# Fitting a helical minibinder to the sheet of an AP2/ERF domain

The binding site on this bacterial AP2/ERF domain-containing protein poses a mixed chemical problem. Its strands and a short helical turn place hydrophobic side chains among arginines, lysines and other polar groups, so a binder must cover a greasy surface while accommodating neighbours that prefer water.

Target sequence: MAIKSKKTKTKTASTAKANRERKEKKILLEKHKDIARIDQESKRTHGWYVRVRFKGTTHSKFFSDGKCGGRYSSLLAALAWRNEIEATLGKIRTDKHIVTVSHTTTGVVGVRFNEKLHRYEVSWVDSQGKQGKTSVSIVKHGKQIALAKACQIRKEKEAERLVA

Starting binder, 64 residues: HLSEQEIEDFYREFVDFASQLKGGDISPAGLTLEYFKSFMAQFADDLSEDEYVQLFYAIYRRIQ

The predicted pose of the binder on its target:
């Protein structure tokens, strides 16, 4: 009983930690638009350099690993700054947009009308790259309410992916 | 072909890049080859081969 309790508790905590570490490693290995890794051993300088160019003006900032508390923390700071400067400038970043040009009957990416089953089908990609799916019954809610619920679910899932 | 103004703008960017990495103002003598190589690596995919070579030698000449 004690061994089972420890394994269960350790498994749950170890699973959460392993998922967090896998996510961090994935983000560190990805190429991030307008962000370059800087490693200068002779200067002991390590960090991320953001360079965003928009309408002839360059916006740049260096995020030191030492000042930000590590390689992952400095990348998060660089990503946040890049996103903020893009929003301030009104620059549309296509690499963050999962653009499947969608000609769905709903006009909403990730929301499909299923006439045969009388439902809206919602799909998304989570922060770990896994596909998620759900549906909203038209019979239960009516067409307008079901569409509104489906679109809201899509927006919430997309926001959770972008925050994570 | 990069214009003289474009080259000057890139040089100003290079000085700012080095200053940020150092954590303070940087003199012309402090514009080392290591800073220069780190700066230029960012443009390997962004500039044409001719533009990259032009920019490389224009800045390199100024830090000699």
């Amino acid at each position: 009983m004690a061994i089972k309790s420890k394994k269960t508790k350790t498994k749950t905590a170890s699973t959460a930690k392993a998922n967090r570490e896998r996510k961090e490693k994935k983000i560190l290995l990805e190429k991030h638009k307008d962000i370059a890794r800087i490693d200068q051993e002779s200067k002991r300088t390590h960090g991320w350099y953001v360079r965003v160019r928009f309408k002839g003006t360059t916006h740049s900032k260096f995020f030191s690993d030492g000042k930000c508390g590590g390689r992952y923390s400095s990348l998060l700071a660089a990503l946040a700054w890049r996103n903020e400067i893009e929003a301030t400038l009104g620059k549309i970043r296509t690499d963050k947009h999962i653009v499947t040009v969608s000609h769905t009957t709903t006009g909403v990416v990730g929301v499909r009308f299923n006439e045969k089953l009388h439902r809206y089908e919602v799909s998304w990609v989570d922060s770990q790259g896994k596909q998620g799916k759900t549906s909203v019954s038209i019979v239960k809610h009516g067409k307008q309410i079901a569409l509104a619920k489906a679109c809201q679910i899509r927006k919430e899932k997309e926001a959770e992916r972008l925050v994570a | 072909h990069l214009s003289e103004q474009e080259i000057e703008d890139f040089y100003r960017e290079f000085v700012d890049f080095a200053s940020q990495l150092k954590g303070g103002d940087i003199s012309p003598a402090g514009l080392t080859l290591e800073y220069f190589k780190s700066f230029m690596a960012q443009f390997a995919d962004d500039l044409s081969e001719d533009e990259y070579v032009q920019l490389f030698y224009a800045i390199y000449r100024r830090i000699q």

All structures and binding outcomes described here were computed, and none was measured. Each round mutated the best design so far and was compared with it.

## The first helix and the target's strands

Round 1 tried Q20I in the binder's first helix, where Gln20 lay against target Lys61 and hydrogen-bonded to the backbone of target Phe62. The calculation strongly disfavored it. No reliable pose emerged, plausibly because an isoleucine side chain cannot form that hydrogen bond.

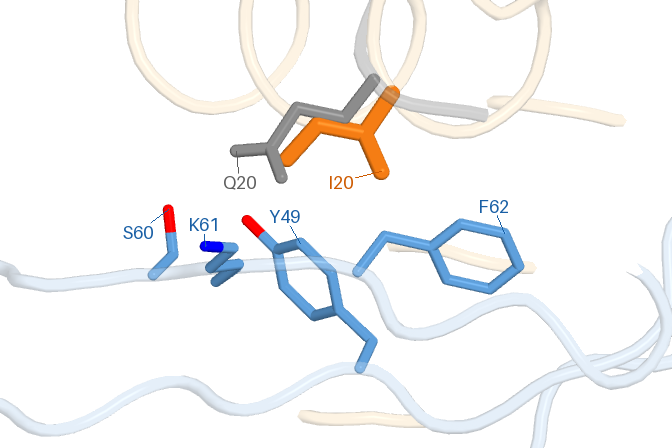
Q20I overlaid on the earlier pose, with the old side chain gray, the new one orange, and target Tyr49, Ser60, Lys61 and Phe62 blue. Throughout, dashed lines are the polar contacts of just the one model drawn; the text counts only contacts that most of the models share.

Round 2 combined F17M and L21Y on the same helix. Binder Phe17 had rested on target Ile38 and Tyr49, and binder Leu21 on target Ile38, Thr45 and Phe62. The pair ranked far worse and could not be placed with confidence. Losing one ring or adding a bulky one elsewhere could have spoiled the hydrophobic fit.

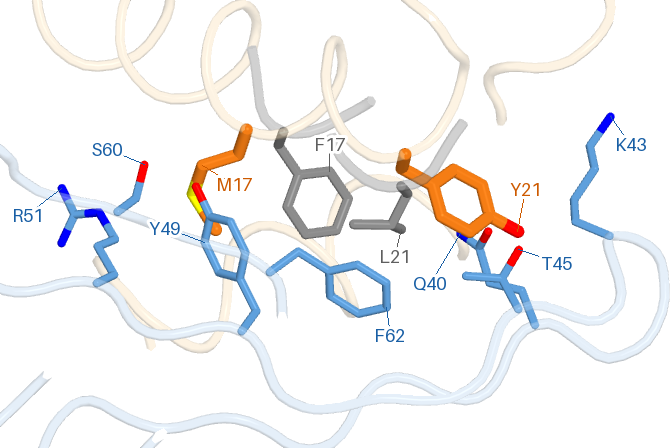
F17M and L21Y overlaid on the earlier pose, near target Thr45, Tyr49 and Phe62.

In round 3, D16P replaced an aspartate that grazed target Ser60, while Q20S shortened the residue contacting target Lys61 and Phe62. The predicted effect was strongly negative, and the pose became uncertain. Proline may have disrupted the helix, or serine may have fallen short of the target backbone.

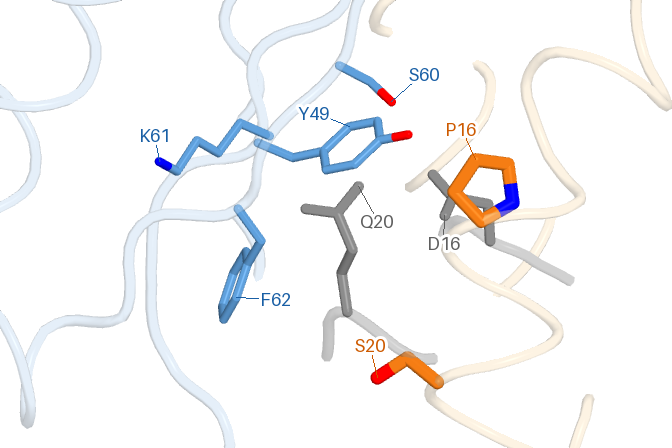
D16P and Q20S overlaid on the earlier pose, beside target Ser60, Lys61 and Phe62.

Round 4 used Q20T, exchanging the amide bonded to target Phe62 for a hydroxyl-bearing side chain. This was predicted to impair binding severely, with no dependable pose. Polarity alone was apparently insufficient without glutamine's reach and geometry.

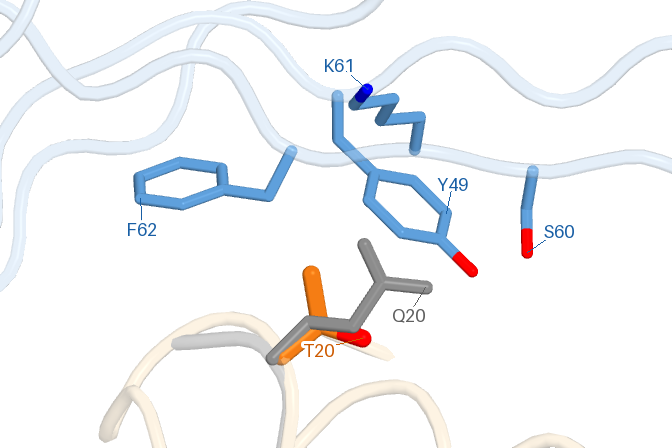
Q20T overlaid on the earlier pose, facing target Ser60, Lys61 and Phe62.

Round 5 introduced L21H where leucine nestled among target Ile38, Thr45 and Phe62. The variant ranked far worse, and its placement was unresolved. Histidine's polar ring probably suited this largely nonpolar patch poorly. The starting sequence remained the best design so far.

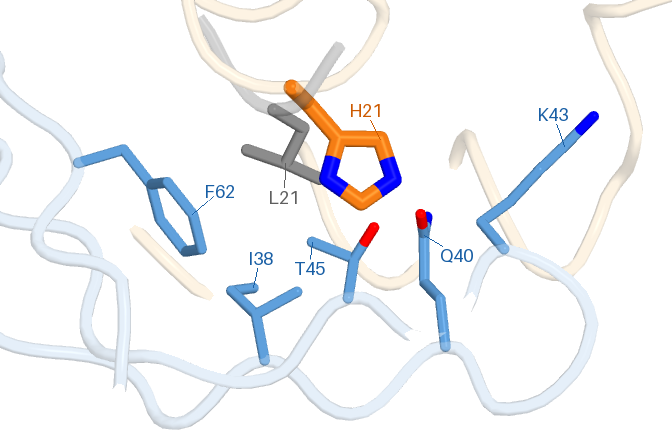
L21H overlaid on the earlier pose, among target Ile38, Thr45 and Phe62.

## Around the target's helical turn

Round 6 made E34D in the binder's second helix. Glu34 had leaned on target Gln40, formed a backbone hydrogen bond with it, and hydrogen-bonded to target Ser42. The modelled interface improved, and the mutation was kept. Aspartate preserved both bonds without the packing on Gln40, so its shorter side chain may have held them at a smaller cost in flexibility.

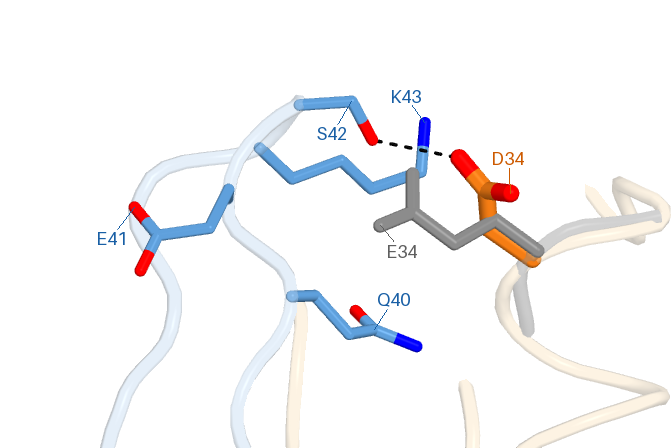
E34D beside target Gln40, Ser42 and Lys43.

Round 7 placed T32D in a binder loop, where threonine only brushed target Lys43. The calculation favored it, and it too was carried forward. Binder Asp32 formed a salt bridge with that lysine, the likely source of the gain.

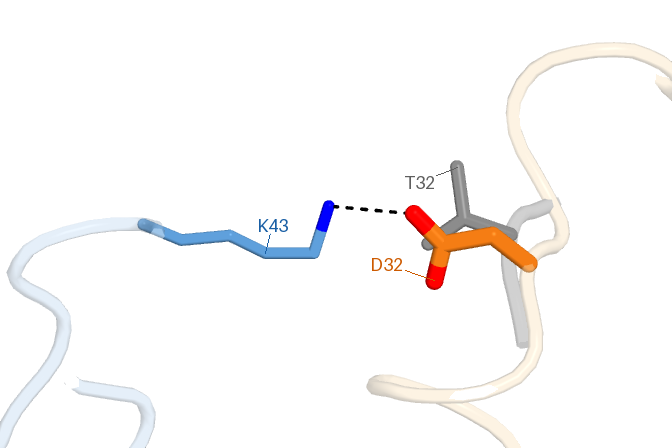
T32D next to target Lys43.

Round 8 paired F10Y with D34N. Binder Phe10, in the first helix, scarcely reached target Arg51; binder Asp34 bonded to target Gln40 and Ser42 and by now also touched Lys43. The modelled interface deteriorated sharply. The tyrosine stayed marginal, while the asparagine kept both hydrogen bonds but lost the lysine contact. Removing a negative charge beside a lysine was a possible cause, though this round alone could not separate the mutations.

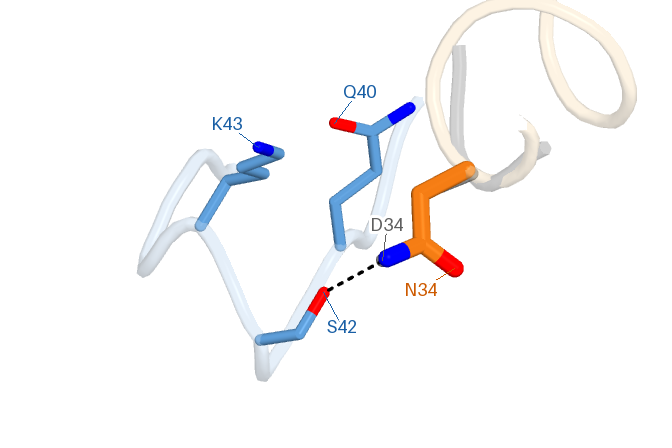
D34N with target Gln40, Ser42 and Lys43.

## Beside the target's arginines

Round 9 tested F10Y alone, at the fringe of target Arg51. Predicted binding was essentially unchanged, and the mutation was not kept. Tyrosine made equally little contact, and a salt bridge from binder Asp45 to target Lys31 disappeared without evident cost. This pointed to D34N as the main liability in round 8.

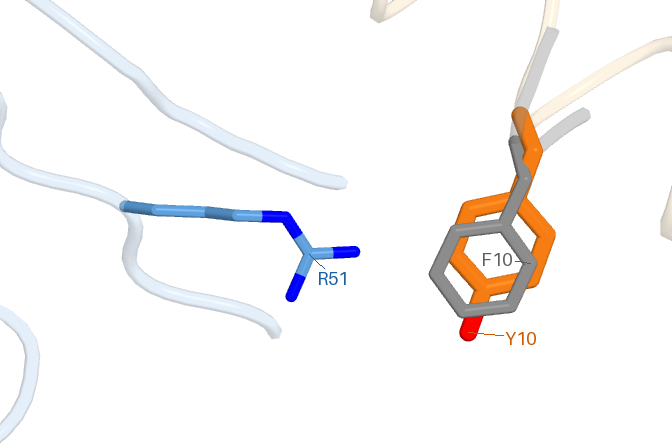
F10Y near target Arg51.

Round 10 brought A41K and F43I into the second helix. Binder Ala41 had no persistent partner, whereas binder Phe43 lay against target Arg51. Together they were predicted to improve binding, and both were retained. The lysine found no steady contact, and the isoleucine still met Arg51.

Elsewhere, binder Asp46 gained salt bridges to target Arg51 and Arg53. Binder Glu13 lost its bridge to target Arg53 and its hydrogen bond to Thr58, and binder Gln20 lost a hydrogen bond to target Ser60, though it bonded to that residue's backbone afterwards. The smaller isoleucine may have let the aspartate approach the arginines, but neither mutation was tested alone.

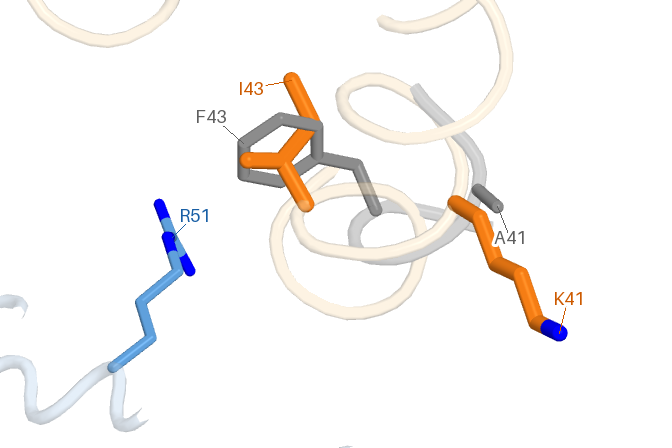
A41K and F43I with target Arg51, the old binder overlaid on the new pose.

## Both helices across the sheet

Round 11 combined Q20M and Y35L. Binder Gln20 had bonded to the backbone of target Ser60 and Phe62 and touched Lys61, while binder Tyr35, in the second helix, covered target Gln40 and Lys43. The predicted effect was large and negative. Methionine lay along the same target residues without hydrogen bonds, and leucine reached only Lys43. Either loss could have mattered.

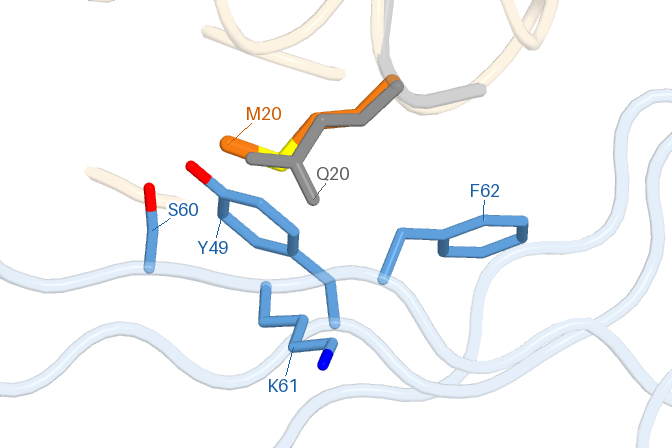
Q20M against target Ser60, Lys61 and Phe62.

Round 12 joined E13D to Y35E. In the first helix, binder Glu13 had formed a salt bridge with target Arg51 and touched Thr58; binder Tyr35 had contacted target Gln40 and Lys43. The variant ranked far worse and yielded no trustworthy pose. A shortened reach to the arginine or the missing aromatic surface might have been responsible.

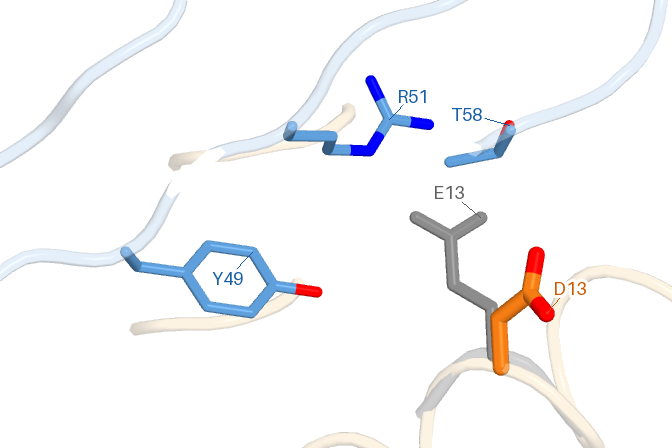
E13D overlaid on the earlier pose, near target Tyr49, Arg51 and Thr58.

Round 13 made E13Q, turning the acid that met target Arg51 and Thr58 into a similarly sized amide. It was disfavored by the calculation. Glutamine only skimmed both residues and formed no salt bridge, suggesting that charge held this contact together.

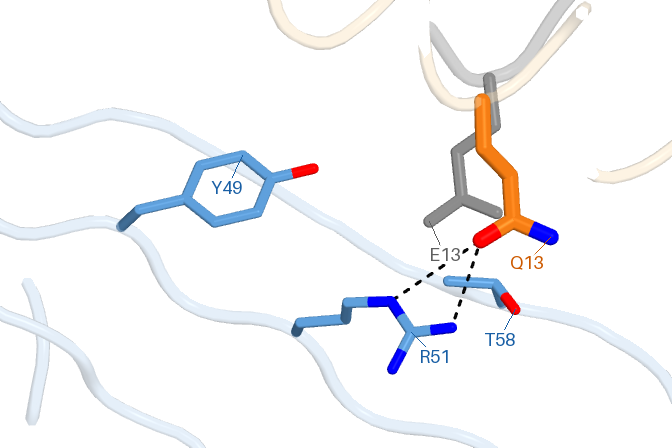
E13Q beside target Tyr49, Arg51 and Thr58.

Round 14 tried S38K in the second helix, where serine by now had only faint contact with target Ile38 and Gln40. It ranked about the same and was not adopted. Lysine settled against Gln40, while binder Asp34 traded its backbone hydrogen bond to that residue for a side-chain one and lost its bond to target Ser42. Gains and losses may have cancelled.

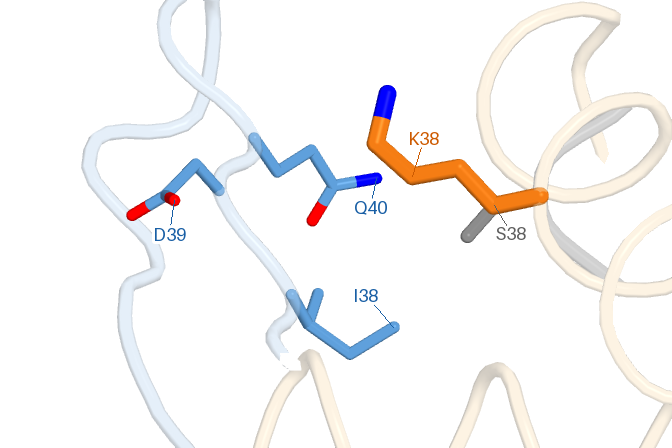
S38K near target Ile38, Asp39 and Gln40.

Round 15 applied Q20V to the glutamine bonded to the backbone of target Ser60 and Phe62. The modelled interface deteriorated greatly. Valine touched only Phe62. Like the other replacements at this position, it lacked the long amide side chain that seemingly fastened the binder to that strand.

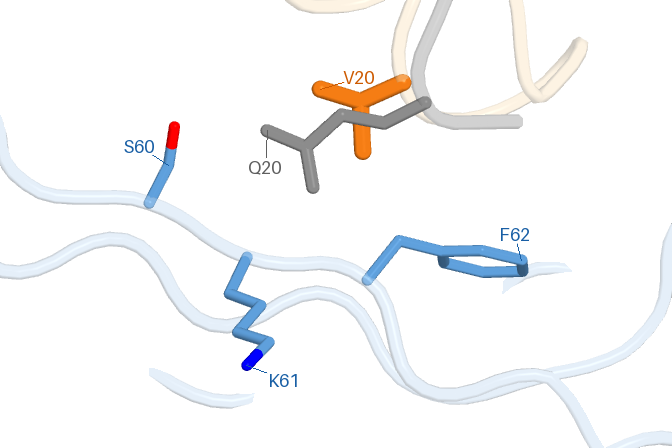
Q20V facing target Ser60, Lys61 and Phe62.

Round 16 introduced F17P, replacing the ring that sat on target Ile38 and Tyr49. It was predicted to impair binding greatly, and no clear pose was found. Proline probably both distorted the first helix and left the hydrophobic patch uncovered.

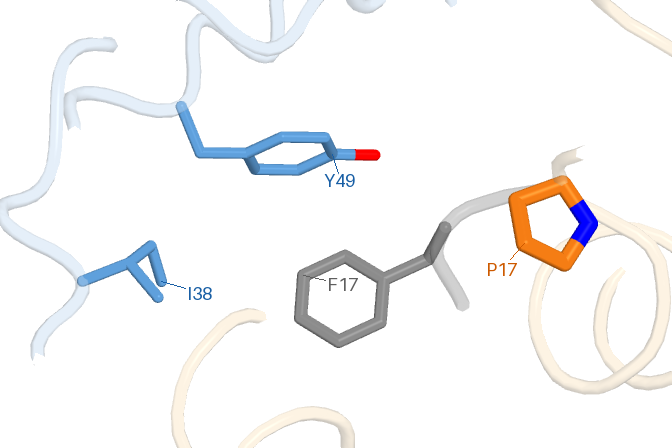
F17P overlaid on the earlier pose, by target Ile38 and Tyr49.

Round 17 used F17W to enlarge the same ring over target Ile38 and Tyr49. The calculation heavily disfavored it. Tryptophan kept both contacts and binder Leu21 gained one with target Tyr49, but binder Tyr35 parted from target Gln40, and binder Gln42 from target Tyr49. The extra bulk may have nudged the second helix away.

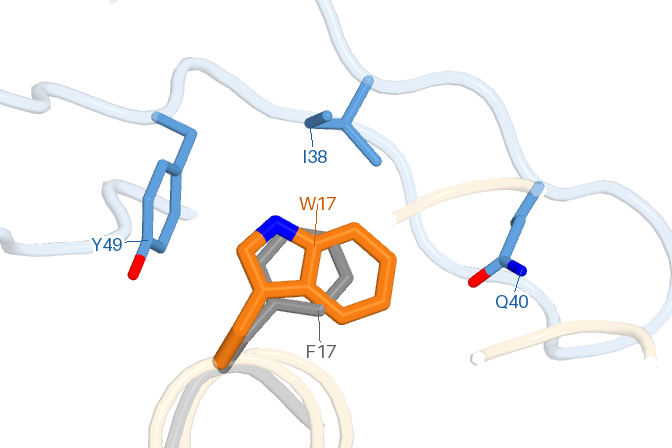
F17W among target Ile38, Gln40 and Tyr49.

## The whole interface

The overall best design came from round 10. It carried T32D, E34D, A41K and F43I, ranked far better than the start, and had a confidently predicted interface.

Final sequence: HLSEQEIEDFYREFVDFASQLKGGDISPAGLDLDYFKSFMKQIADDLSEDEYVQLFYAIYRRIQ

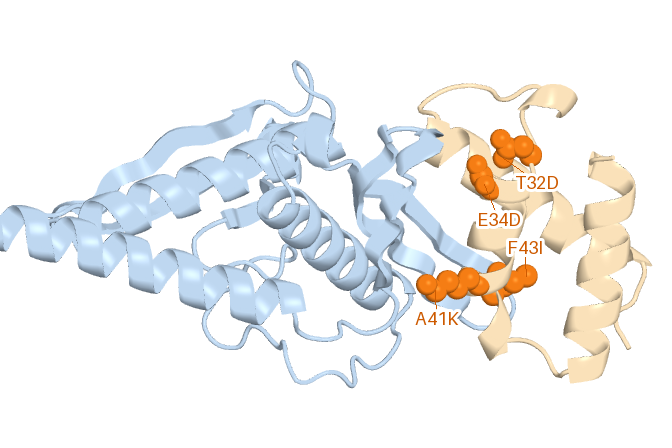
The final complex, with the target pale blue, the binder pale orange and side chains that differ from the start as orange spheres.

On the binder's first helix, the predictions favored a closely fitted hydrophobic pair, Phe17 and Leu21, over target Ile38, Tyr49 and Phe62. Beside them, binder Gln20 supplied an amide long enough to hydrogen-bond to the target backbone. The second helix added packing through Tyr35, Gln42 and Ile43.

Around this core, the predictions favored acids facing the target's positive charges: binder Glu13 at target Arg51, binder Asp46 at target Arg51 and Arg53, and binder Asp32 at target Lys43. Binder position 34 did best with a short acid beside the target's helical turn.

The changes to avoid in the binder were replacing Gln20, neutralizing Glu13 or probably Asp34, enlarging Phe17, putting a polar ring at position 21, and placing proline in the first helix. Tyrosine at position 10 and lysine at position 38 offered no predicted advantage.